Substitutions in an antibody Fv against ribosome-binding factor A

The target is ribosome-binding factor A from Anaeromyxobacter: MSTHSRPARVAEEFRHGLADVIARGLKDPRVTGFITVTGAKMSPDLKEVTAYVSIHAEDAERERTLEGLKAASTFLQREVARSLRLRHTPHLRFVYDESVARGDRIERLLKEAREKDSHGES

The starting Fv, with VH and VL each numbered sequentially: VH: QVQLVQSGAEVKKPGASVKVSCKASGYISDDSAAHWVRQAPGQGLEWMGYIVPSDDLIKYHQNFKDRVTMTRDTSISTAYMELSRLRSDDTAVYYCARTRDDDPQNLSFAYWGQGTTVTVSS VL: DIVMSQSPSSLSASVGDRVTITCKSSQSLLYRIINEYALAWYQQKPGKSPKLLIYWASYRESGVPDRFSGSGSGTDFTLTISSLQPEDFATYYCQQYDSGFTFGQGTKLEIK

Predicted complex (target, then binder):
């Protein structure tokens, strides 16, 4: 557990539940790419959730899959909340995690490691 | 509200092709799949395939894949179905139908065009 | 393709009657994410295009009278008209949308 806050704990449960629902298969024909839910962030009042996703597919398929996911937001938030037995269904929005697709995440981690090494250079 | 308006009746000879249009108006986005369904005289409904206009995502039923081409022109909100190498048993009413874009997992056909009668006779 | 079988092929009934039309699929239509069945019912009047009545086996489309109801599970489904009206003279089709898209052969309802 990376934090002790209730929003962070619920966000991780939501991320896991969302990944499970998506793996079962959406019926929207636009959703064809391989989807990874890389993270989630929950508002302090637990009413808003942002899911971060990466999609392994060619550009056109990736874009259509992301649009299909966005169109499924109301469906997915309801079904994940039901499966987790949440009292209130948070409003779900998706943000594409470009760092996985372009190696931007690797570059960002390396940059962060260099900055940490500079500060921590003893 | 949502309306699907199809092109007029066609009379064709065996071996020819026919292209039927379906123009959408109202609050239906190009993300909603456009389906084609035909009905021979006195017979039931037969699904032919779909196109998602926004993505040019296409699926044909096996029985038609060698003879059908589905296209679209999103600038005029119009989907097309072309059936080639016509036979007398292709005589039917051809319908376009659309799914709802606000419920993408629900693939039932909420909207239907008025139908286009295609008669194939020598 | 999933095969859809309707019965009866036709029936006659009087205004005010309760009628039931059945539809059987060759495999379960269960959509496991929501535990609903991917089945629709359509009404088609002579010379007109079909009209959606029921989706997810039991949910009535907006504007459809409440005398129309759908039920069933697994492979067996019914459309019920609780009090038949003169305007209900039509042919009725079930349709699966679980894997591909398949219609039943239709049931013609004639009003005496």
């Amino acid at each position: 557990m990376s934090t002790h806050s209730r929003p962070a704990r619920v966000a991780e449960e939501f991320r896991h539940g969302l990944a499970d629902v998506i793996a079962r298969g959406l019926k929207d024909p636009r959703v064809t790419g391989f989807i990874t839910v890389t993270g989630a962030k929950m508002s302090p009042d637990l009413k808003e959730v942002t899911a971060y996703v990466s999609i392994h597919a060619e550009d056109a398929e990736r874009e259509r899959t992301l649009e299909g996911l966005k169109a499924a937001s109301t469906f997915l938030q309801r079904e994940v909340a039901r499966s987790l037995r949440l009292r209130h269904t948070p409003h779900l929005r998706f943000v594409y995690d470009e760092s996985v697709a372009r190696g931007d995440r690797i570059e960002r981690l390396l940059k962060e490691a260099r900055e940490k090494d500079s500060h921590g250079e003893s | 509200q949502v309306q699907l308006v199809q092109s007029g009746a066609e009379v064709k000879k065996p071996g020819a092709s026919v292209k039927v249009s379906c123009k959408a108006s109202g609050y239906i986005s190009d993300d909603s799949a456009a389906h084609w369904v035909r009905q021979a005289p006195g017979q039931g409904l037969e699904w032919m395939g779909y196109i998602v206009p926004s993505d040019d995502l296409i699926k044909y039923h096996q029985n038609f894949k060698d003879r059908v081409t589905m296209t679209r022109d999103t600038s005029i909100s119009t989907a097309y179905m072309e059936l080639s190498r016509l036979r007398s048993d292709d005589t039917a009413v051809y319908y376009c139908a659309r799914t709802r874009d606000d419920d993408p997992q629900n693939l039932s056909f909420a909207y239907w065009g008025q139908g286009t009668t295609v008669t194939v006779s020598s | 393709d999933i095969v859809m079988s309707q019965s009866p092929s036709s029936l006659s009934a009087s205004v005010g009657d309760r009628v039931t039309i059945t539809c059987k699929s060759s495999q379960s239509l269960l959509y496991r994410i929501i535990n609903e069945y991917a089945l629709a019912w359509y009404q088609q009047k002579p010379g007109k295009s079909p009209k959606l009545l029921i989706y997810w086996a039991s949910y009535r489309e907006s504007g459809v009278p409440d005398r129309f109801s759908g039920s069933g599970s697994g492979t067996d489904f019914t459309l019920t008209i609780s009090s038949l009206q003169p305007e209900d003279f039509a042919t009725y089709y079930c349709q699966q949308y679980d894997s591909g898209f398949t219609f039943g052969q239709g049931t013609k309802l004639e009003i005496k």

All the structures and binding effects below come from computation, and none has been measured.

The first mutant, VH Val52Glu, is a much poorer predicted binder than the starting Fv. The valine, in CDR-H2, rests against target Arg30. Glutamate might look like a natural partner for that arginine, but the mutant cannot be placed on the target with confidence, so there is no evidence of a salt bridge. A likely difficulty is that a carboxylate in a packing position has to shed water, which pays off only if it meets a partner at the right distance and angle.

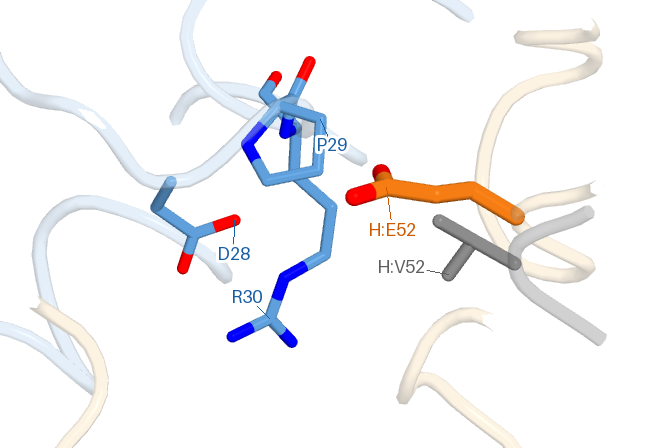
VH Val52Glu overlaid on the starting pose, with the old side chain in gray, the new one in orange, and target Asp28, Pro29 and Arg30 in blue. Here and below, any dashes link polar atoms that lie close in one sampled model; only those that persist from model to model count as bonds in the text.

With VH Tyr50Phe, computed binding goes up. This CDR-H2 ring lies against target Pro29 both before and after the substitution, a common pairing since proline stacks well on aromatic faces. Only the hydroxyl is removed, and the unchanged contact does not explain the gain. This mutant becomes the template, meaning the best design so far and the one on which further substitutions are made.

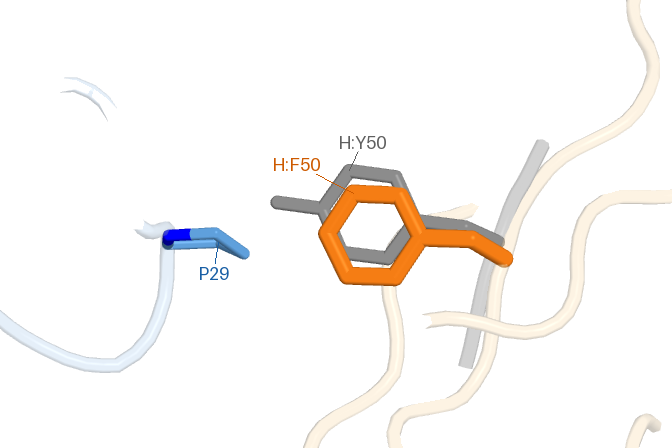
VH Tyr50Phe beside target Pro29.

VH Gln105Asp, in CDR-H3, has a strongly negative predicted effect. In the template, the glutamine touches target Leu26 and Phe75 and hydrogen bonds to the backbone of target Lys27 and Asp28. No reliable pose emerges for the mutant. Aspartate is shorter, lacks the amide's hydrogen bond donor, and would bring a charge close to two hydrophobic side chains, any of which could account for the loss.

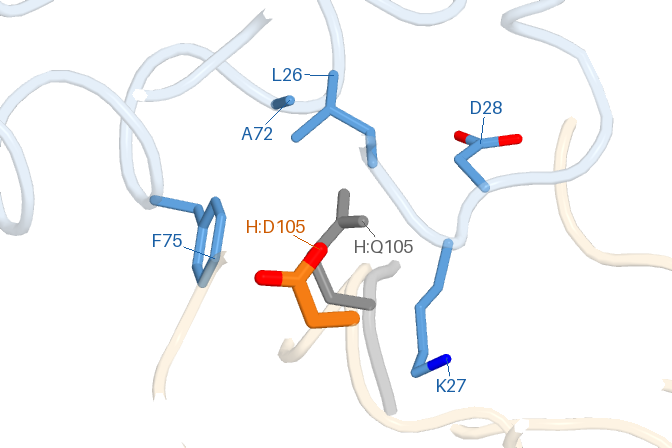
VH Gln105Asp overlaid on the template's pose, with target Leu26, Lys27, Asp28, Ala72 and Phe75.

Next is VL Asp98Phe, and computed binding drops sharply. The CDR-L3 aspartate holds target Lys27 through a salt bridge and a backbone hydrogen bond. With phenylalanine there, the bound arrangement is uncertain. The substitution removes the lysine's counter-charge and adds a bulky ring, so either lost pairing or crowding may be responsible.

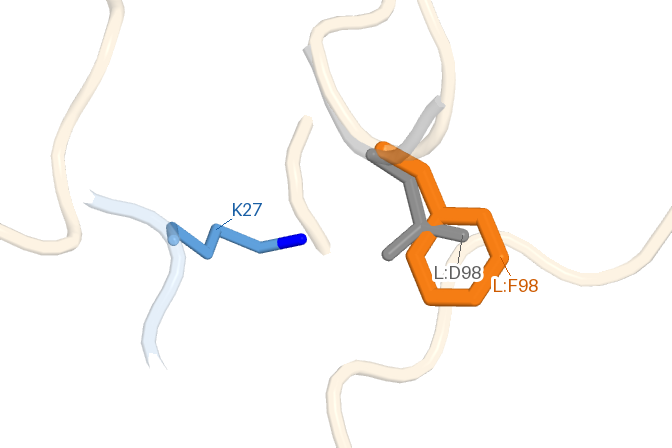
VL Asp98Phe superimposed on the template's pose near target Lys27.

VL Trp56Asp, in CDR-L2, gives a far poorer predicted binder. The tryptophan also contacts target Lys27, in this case by packing, and the mutant has no dependable binding geometry. Lysine carries its charge at the end of a hydrocarbon stretch, which a broad indole can cover well. Presumably a small acid cannot replace that surface, despite having the complementary charge.

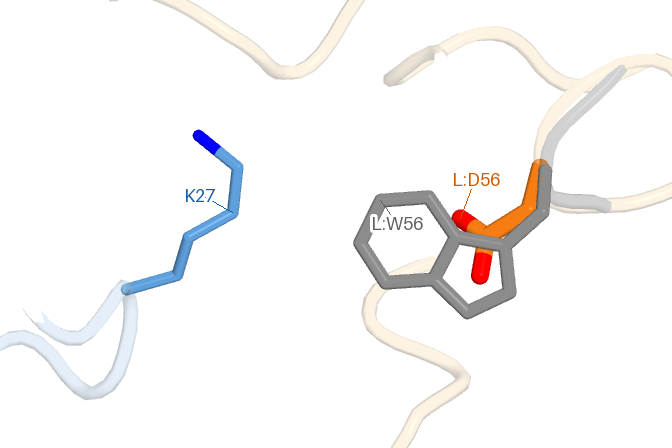
VL Trp56Asp overlaid on the template's pose, with target Lys27.

For VH Leu107Glu, the predicted effect is large and negative. This CDR-H3 leucine is another nonpolar neighbor of target Lys27. The glutamate mutant is not modelled confidently enough to assign new contacts, but the result suggests that the lysine, already paired with VL Asp98, gains more from hydrophobic cover than from another acid.

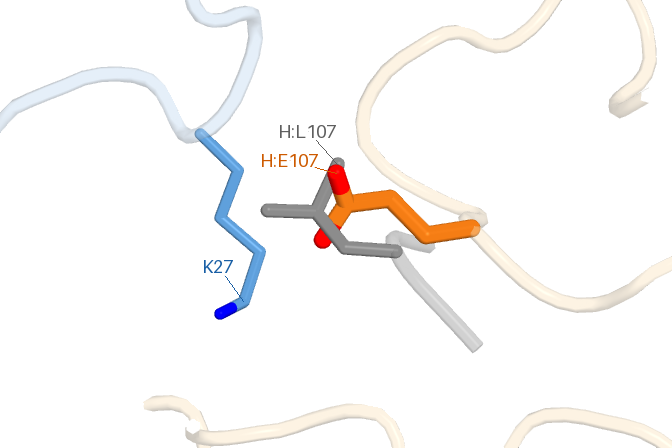
VH Leu107Glu next to target Lys27.

VH Leu107Arg puts the opposite charge at the same position, and computed binding goes down steeply. Again, the leucine's contact with target Lys27 gives way to an uncertain complex. Repulsion from the lysine could contribute, but it would not explain the glutamate result. The simpler inference covering both is that this position needs an uncharged, hydrophobic side chain. The template keeps its leucine.

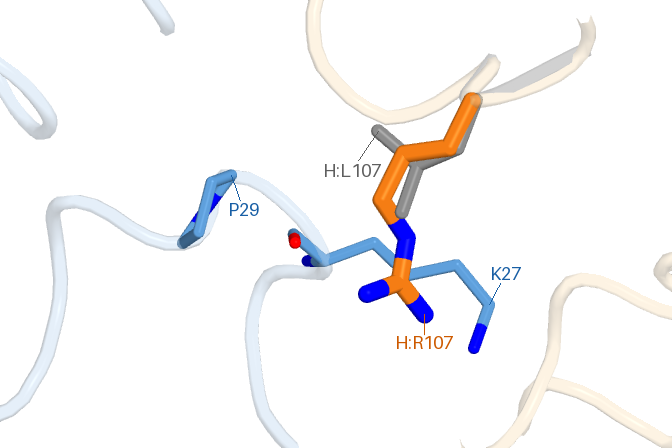
VH Leu107Arg placed on the template's pose, with target Lys27 and Pro29.

The mutant VH Asp55Thr is a much better predicted binder. The CDR-H2 aspartate lies against target Arg64 without forming a salt bridge. Threonine keeps that contact and also reaches target Arg30, while nearby VH Leu57 loses a contact it makes with Arg30 in the template. One reading is that the aspartate pays to bury some of its charge and gets little back, whereas threonine offers a neutral, branched surface to the arginines. The contact changes are modest for so large a gain, so that reading is tentative. VH Thr55 joins VH Phe50 in the template.

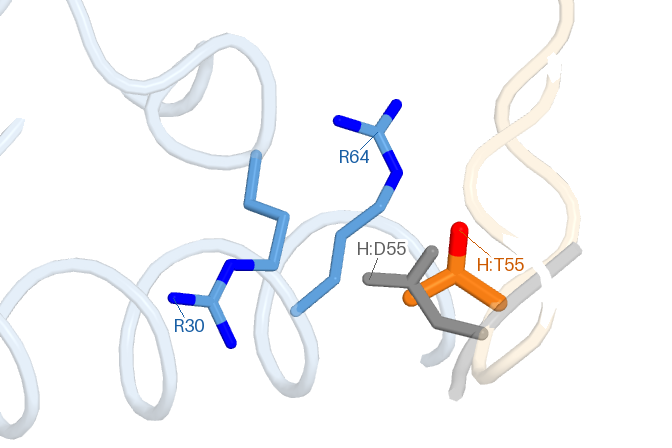
VH Asp55Thr with target Arg30 and Arg64.

In CDR-L1, VL Ile34Thr has a positive predicted effect. Isoleucine touches Phe75 and Glu79 on a helical part of the target, while threonine touches only Phe75. Its neighbor VL Ile33 also picks up a contact with target Leu26. Threonine preserves the branched shape in a smaller, more polar form, which may suit the vicinity of a glutamate and let the loop settle a little differently. This substitution is carried forward as well.

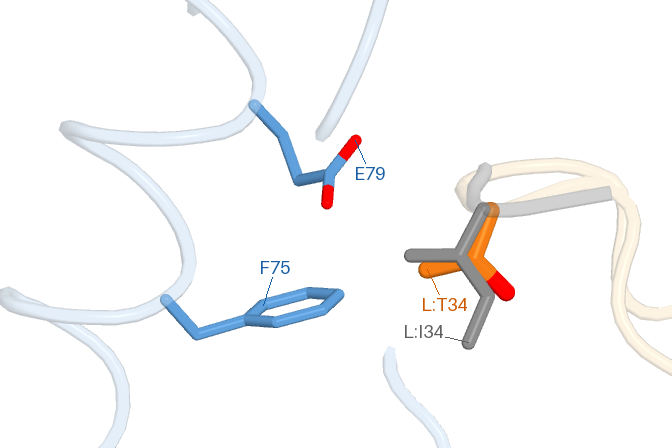
VL Ile34Thr with target Phe75 and Glu79.

One residue earlier, VL Ile33Trp sends computed binding far down. The template's isoleucine nestles among target Val21, Arg24, Leu26, Phe75 and Glu79, and makes a backbone hydrogen bond to target Arg82. The tryptophan mutant yields no trustworthy pose. A side chain already surrounded like this probably has little room to grow, and a rigid indole may push the loop away from the target.

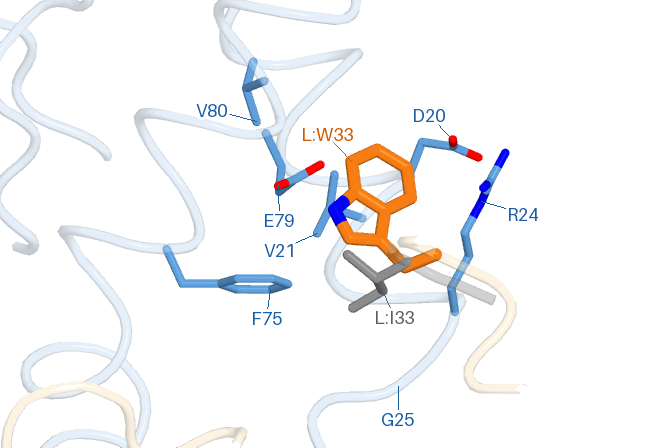
VL Ile33Trp among target Asp20, Val21, Arg24, Gly25, Phe75, Glu79 and Val80.

VH Gln105Asn makes for a much poorer predicted binder. Asparagine still hydrogen bonds to the backbone of target Lys27 and still touches target Phe75. However, it loses the hydrogen bond to the backbone of target Asp28, and leans on Lys27 in place of Leu26. Since the amide is kept and only a methylene is removed, reach appears to be what matters. That also fits the equally short aspartate tried here, whose loss need not have come from charge alone.

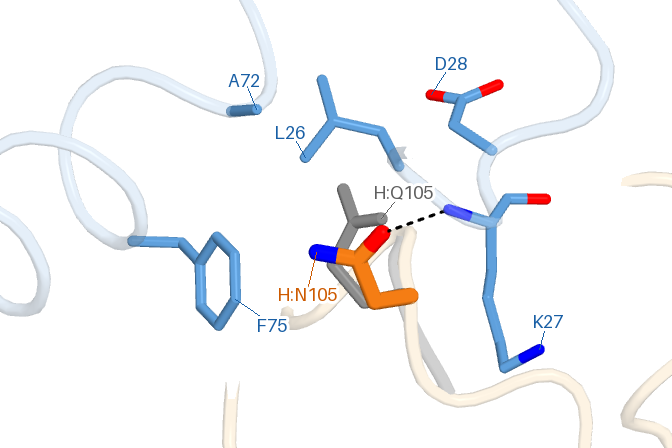
VH Gln105Asn with target Leu26, Lys27, Asp28, Ala72 and Phe75.

The predicted effect of VL Tyr31His is strongly negative. This CDR-L1 tyrosine hydrogen bonds to the backbone of target Gly25 and sits against target Lys27 and Phe75. How the histidine mutant would sit is unresolved. Histidine is aromatic and can form hydrogen bonds, but it is shorter and more polar, so it probably cannot both reach the backbone and supply the same packing.

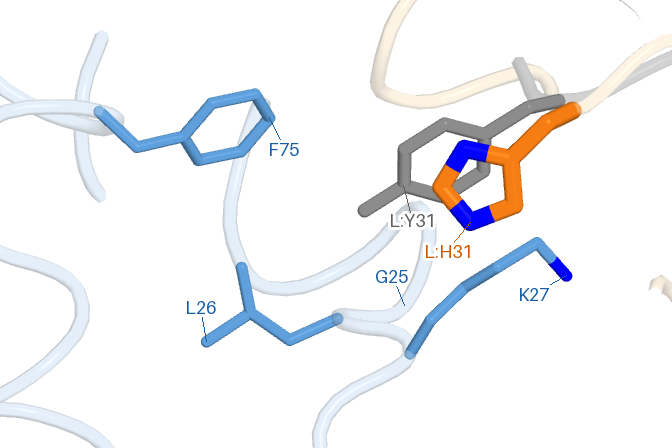
VL Tyr31His overlaid on the template's pose, with target Gly25, Leu26, Lys27 and Phe75.

VH Phe50Tyr restores the starting residue and leaves computed binding about level. Either ring contacts target Pro29. The earlier advantage of phenylalanine does not reappear now that VH Thr55 and VL Thr34 are present, so it may depend on the background or partly reflect variation between predictions. The hydroxyl seems to have no consistent cost, and the template stays with phenylalanine.

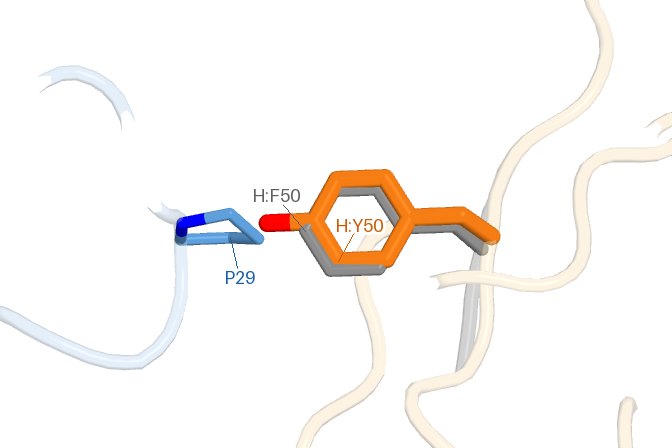
VH Phe50Tyr beside target Pro29.

With VH Val52Ile, the predicted effect is roughly neutral. Valine contacts target Arg30, whereas isoleucine contacts the adjacent Pro29. Elsewhere, VL Tyr31 loses its hydrogen bond to the backbone of target Gly25, which suggests that this bond alone does not account for the tyrosine's value. VH position 52 appears to accept a slightly larger aliphatic group much more readily than an acid. With no gain from the change, valine remains.

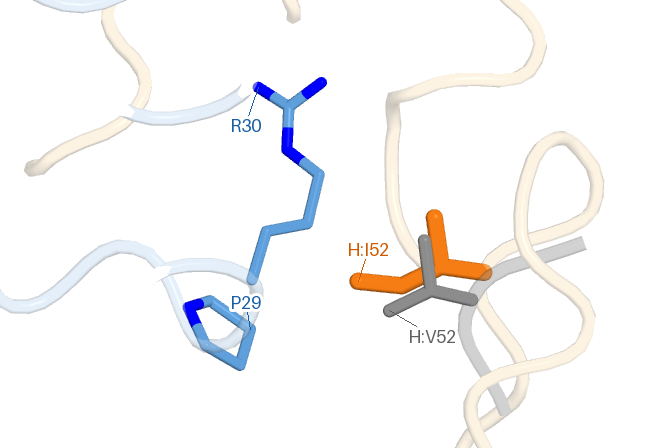
VH Val52Ile with target Pro29 and Arg30.

VL Tyr31Arg is a far poorer predicted binder than the template. It replaces the tyrosine that meets target Gly25, Lys27 and Phe75, and no convincing bound arrangement results. Arginine has length and hydrogen bond donors, but lacks the phenyl ring and would put a positive charge near the lysine. Taken with the histidine result, this points to tyrosine's ring size and packing as hard to replace.

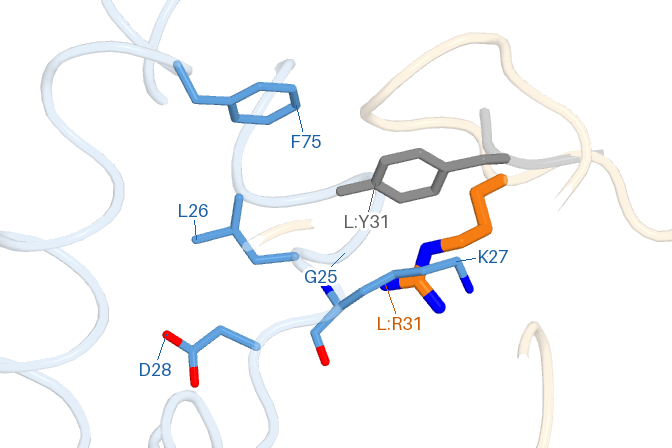
VL Tyr31Arg superimposed on the template's pose, with target Gly25, Leu26, Lys27, Asp28 and Phe75.

The best design overall is VH Tyr50Phe/Asp55Thr with VL Ile34Thr, a much better predicted binder than the starting Fv, with a confidently modelled interface. Its sequence is: VH: QVQLVQSGAEVKKPGASVKVSCKASGYISDDSAAHWVRQAPGQGLEWMGFIVPSTDLIKYHQNFKDRVTMTRDTSISTAYMELSRLRSDDTAVYYCARTRDDDPQNLSFAYWGQGTTVTVSS VL: DIVMSQSPSSLSASVGDRVTITCKSSQSLLYRITNEYALAWYQQKPGKSPKLLIYWASYRESGVPDRFSGSGSGTDFTLTISSLQPEDFATYYCQQYDSGFTFGQGTKLEIK

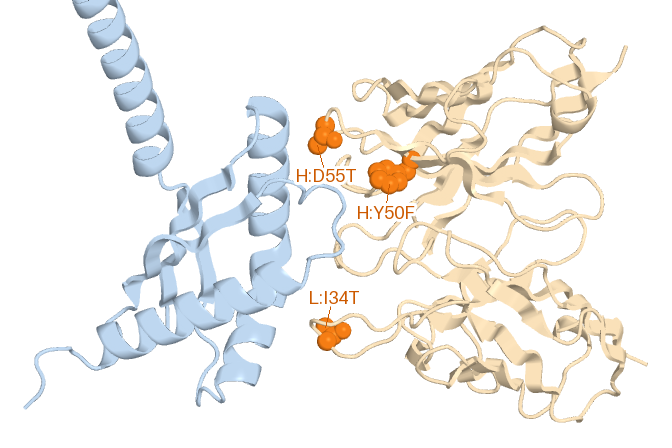
The whole final complex, with the target in pale blue, the Fv in pale orange, and the side chains that differ from the start as orange spheres.

The predictions favor a binder that grips the target loop from Gly25 to Arg30 together with the nearby helical surface around Phe75. Target Lys27 is central. It is best served by an acid at VL Asp98 and by aromatic or aliphatic cover from VL Tyr31, VL Trp56 and VH Leu107. VH Gln105 supplies an amide long enough to reach the loop's backbone, and VL Ile33 supplies a medium-sized hydrophobic group that fits between loop and helices.

Around target Pro29, Arg30 and Arg64, the favored residues are an aromatic ring at VH 50, valine or isoleucine at VH 52, and threonine over aspartate at VH 55. That threonine contacts only Arg64 in the final model, so its reach to Arg30 is uncertain. VH Asp31 retains its salt bridge to target Arg30, though no mutant tests it. At VL 34, beside target Phe75, threonine is preferred to isoleucine.

The predictions disfavor shortening VH Gln105, putting large rings at VL 33 or VL 98, and exchanging VL Tyr31 for histidine or arginine. Most consistently, they disfavor turning a packing residue into an acid just because a target lysine or arginine is close by.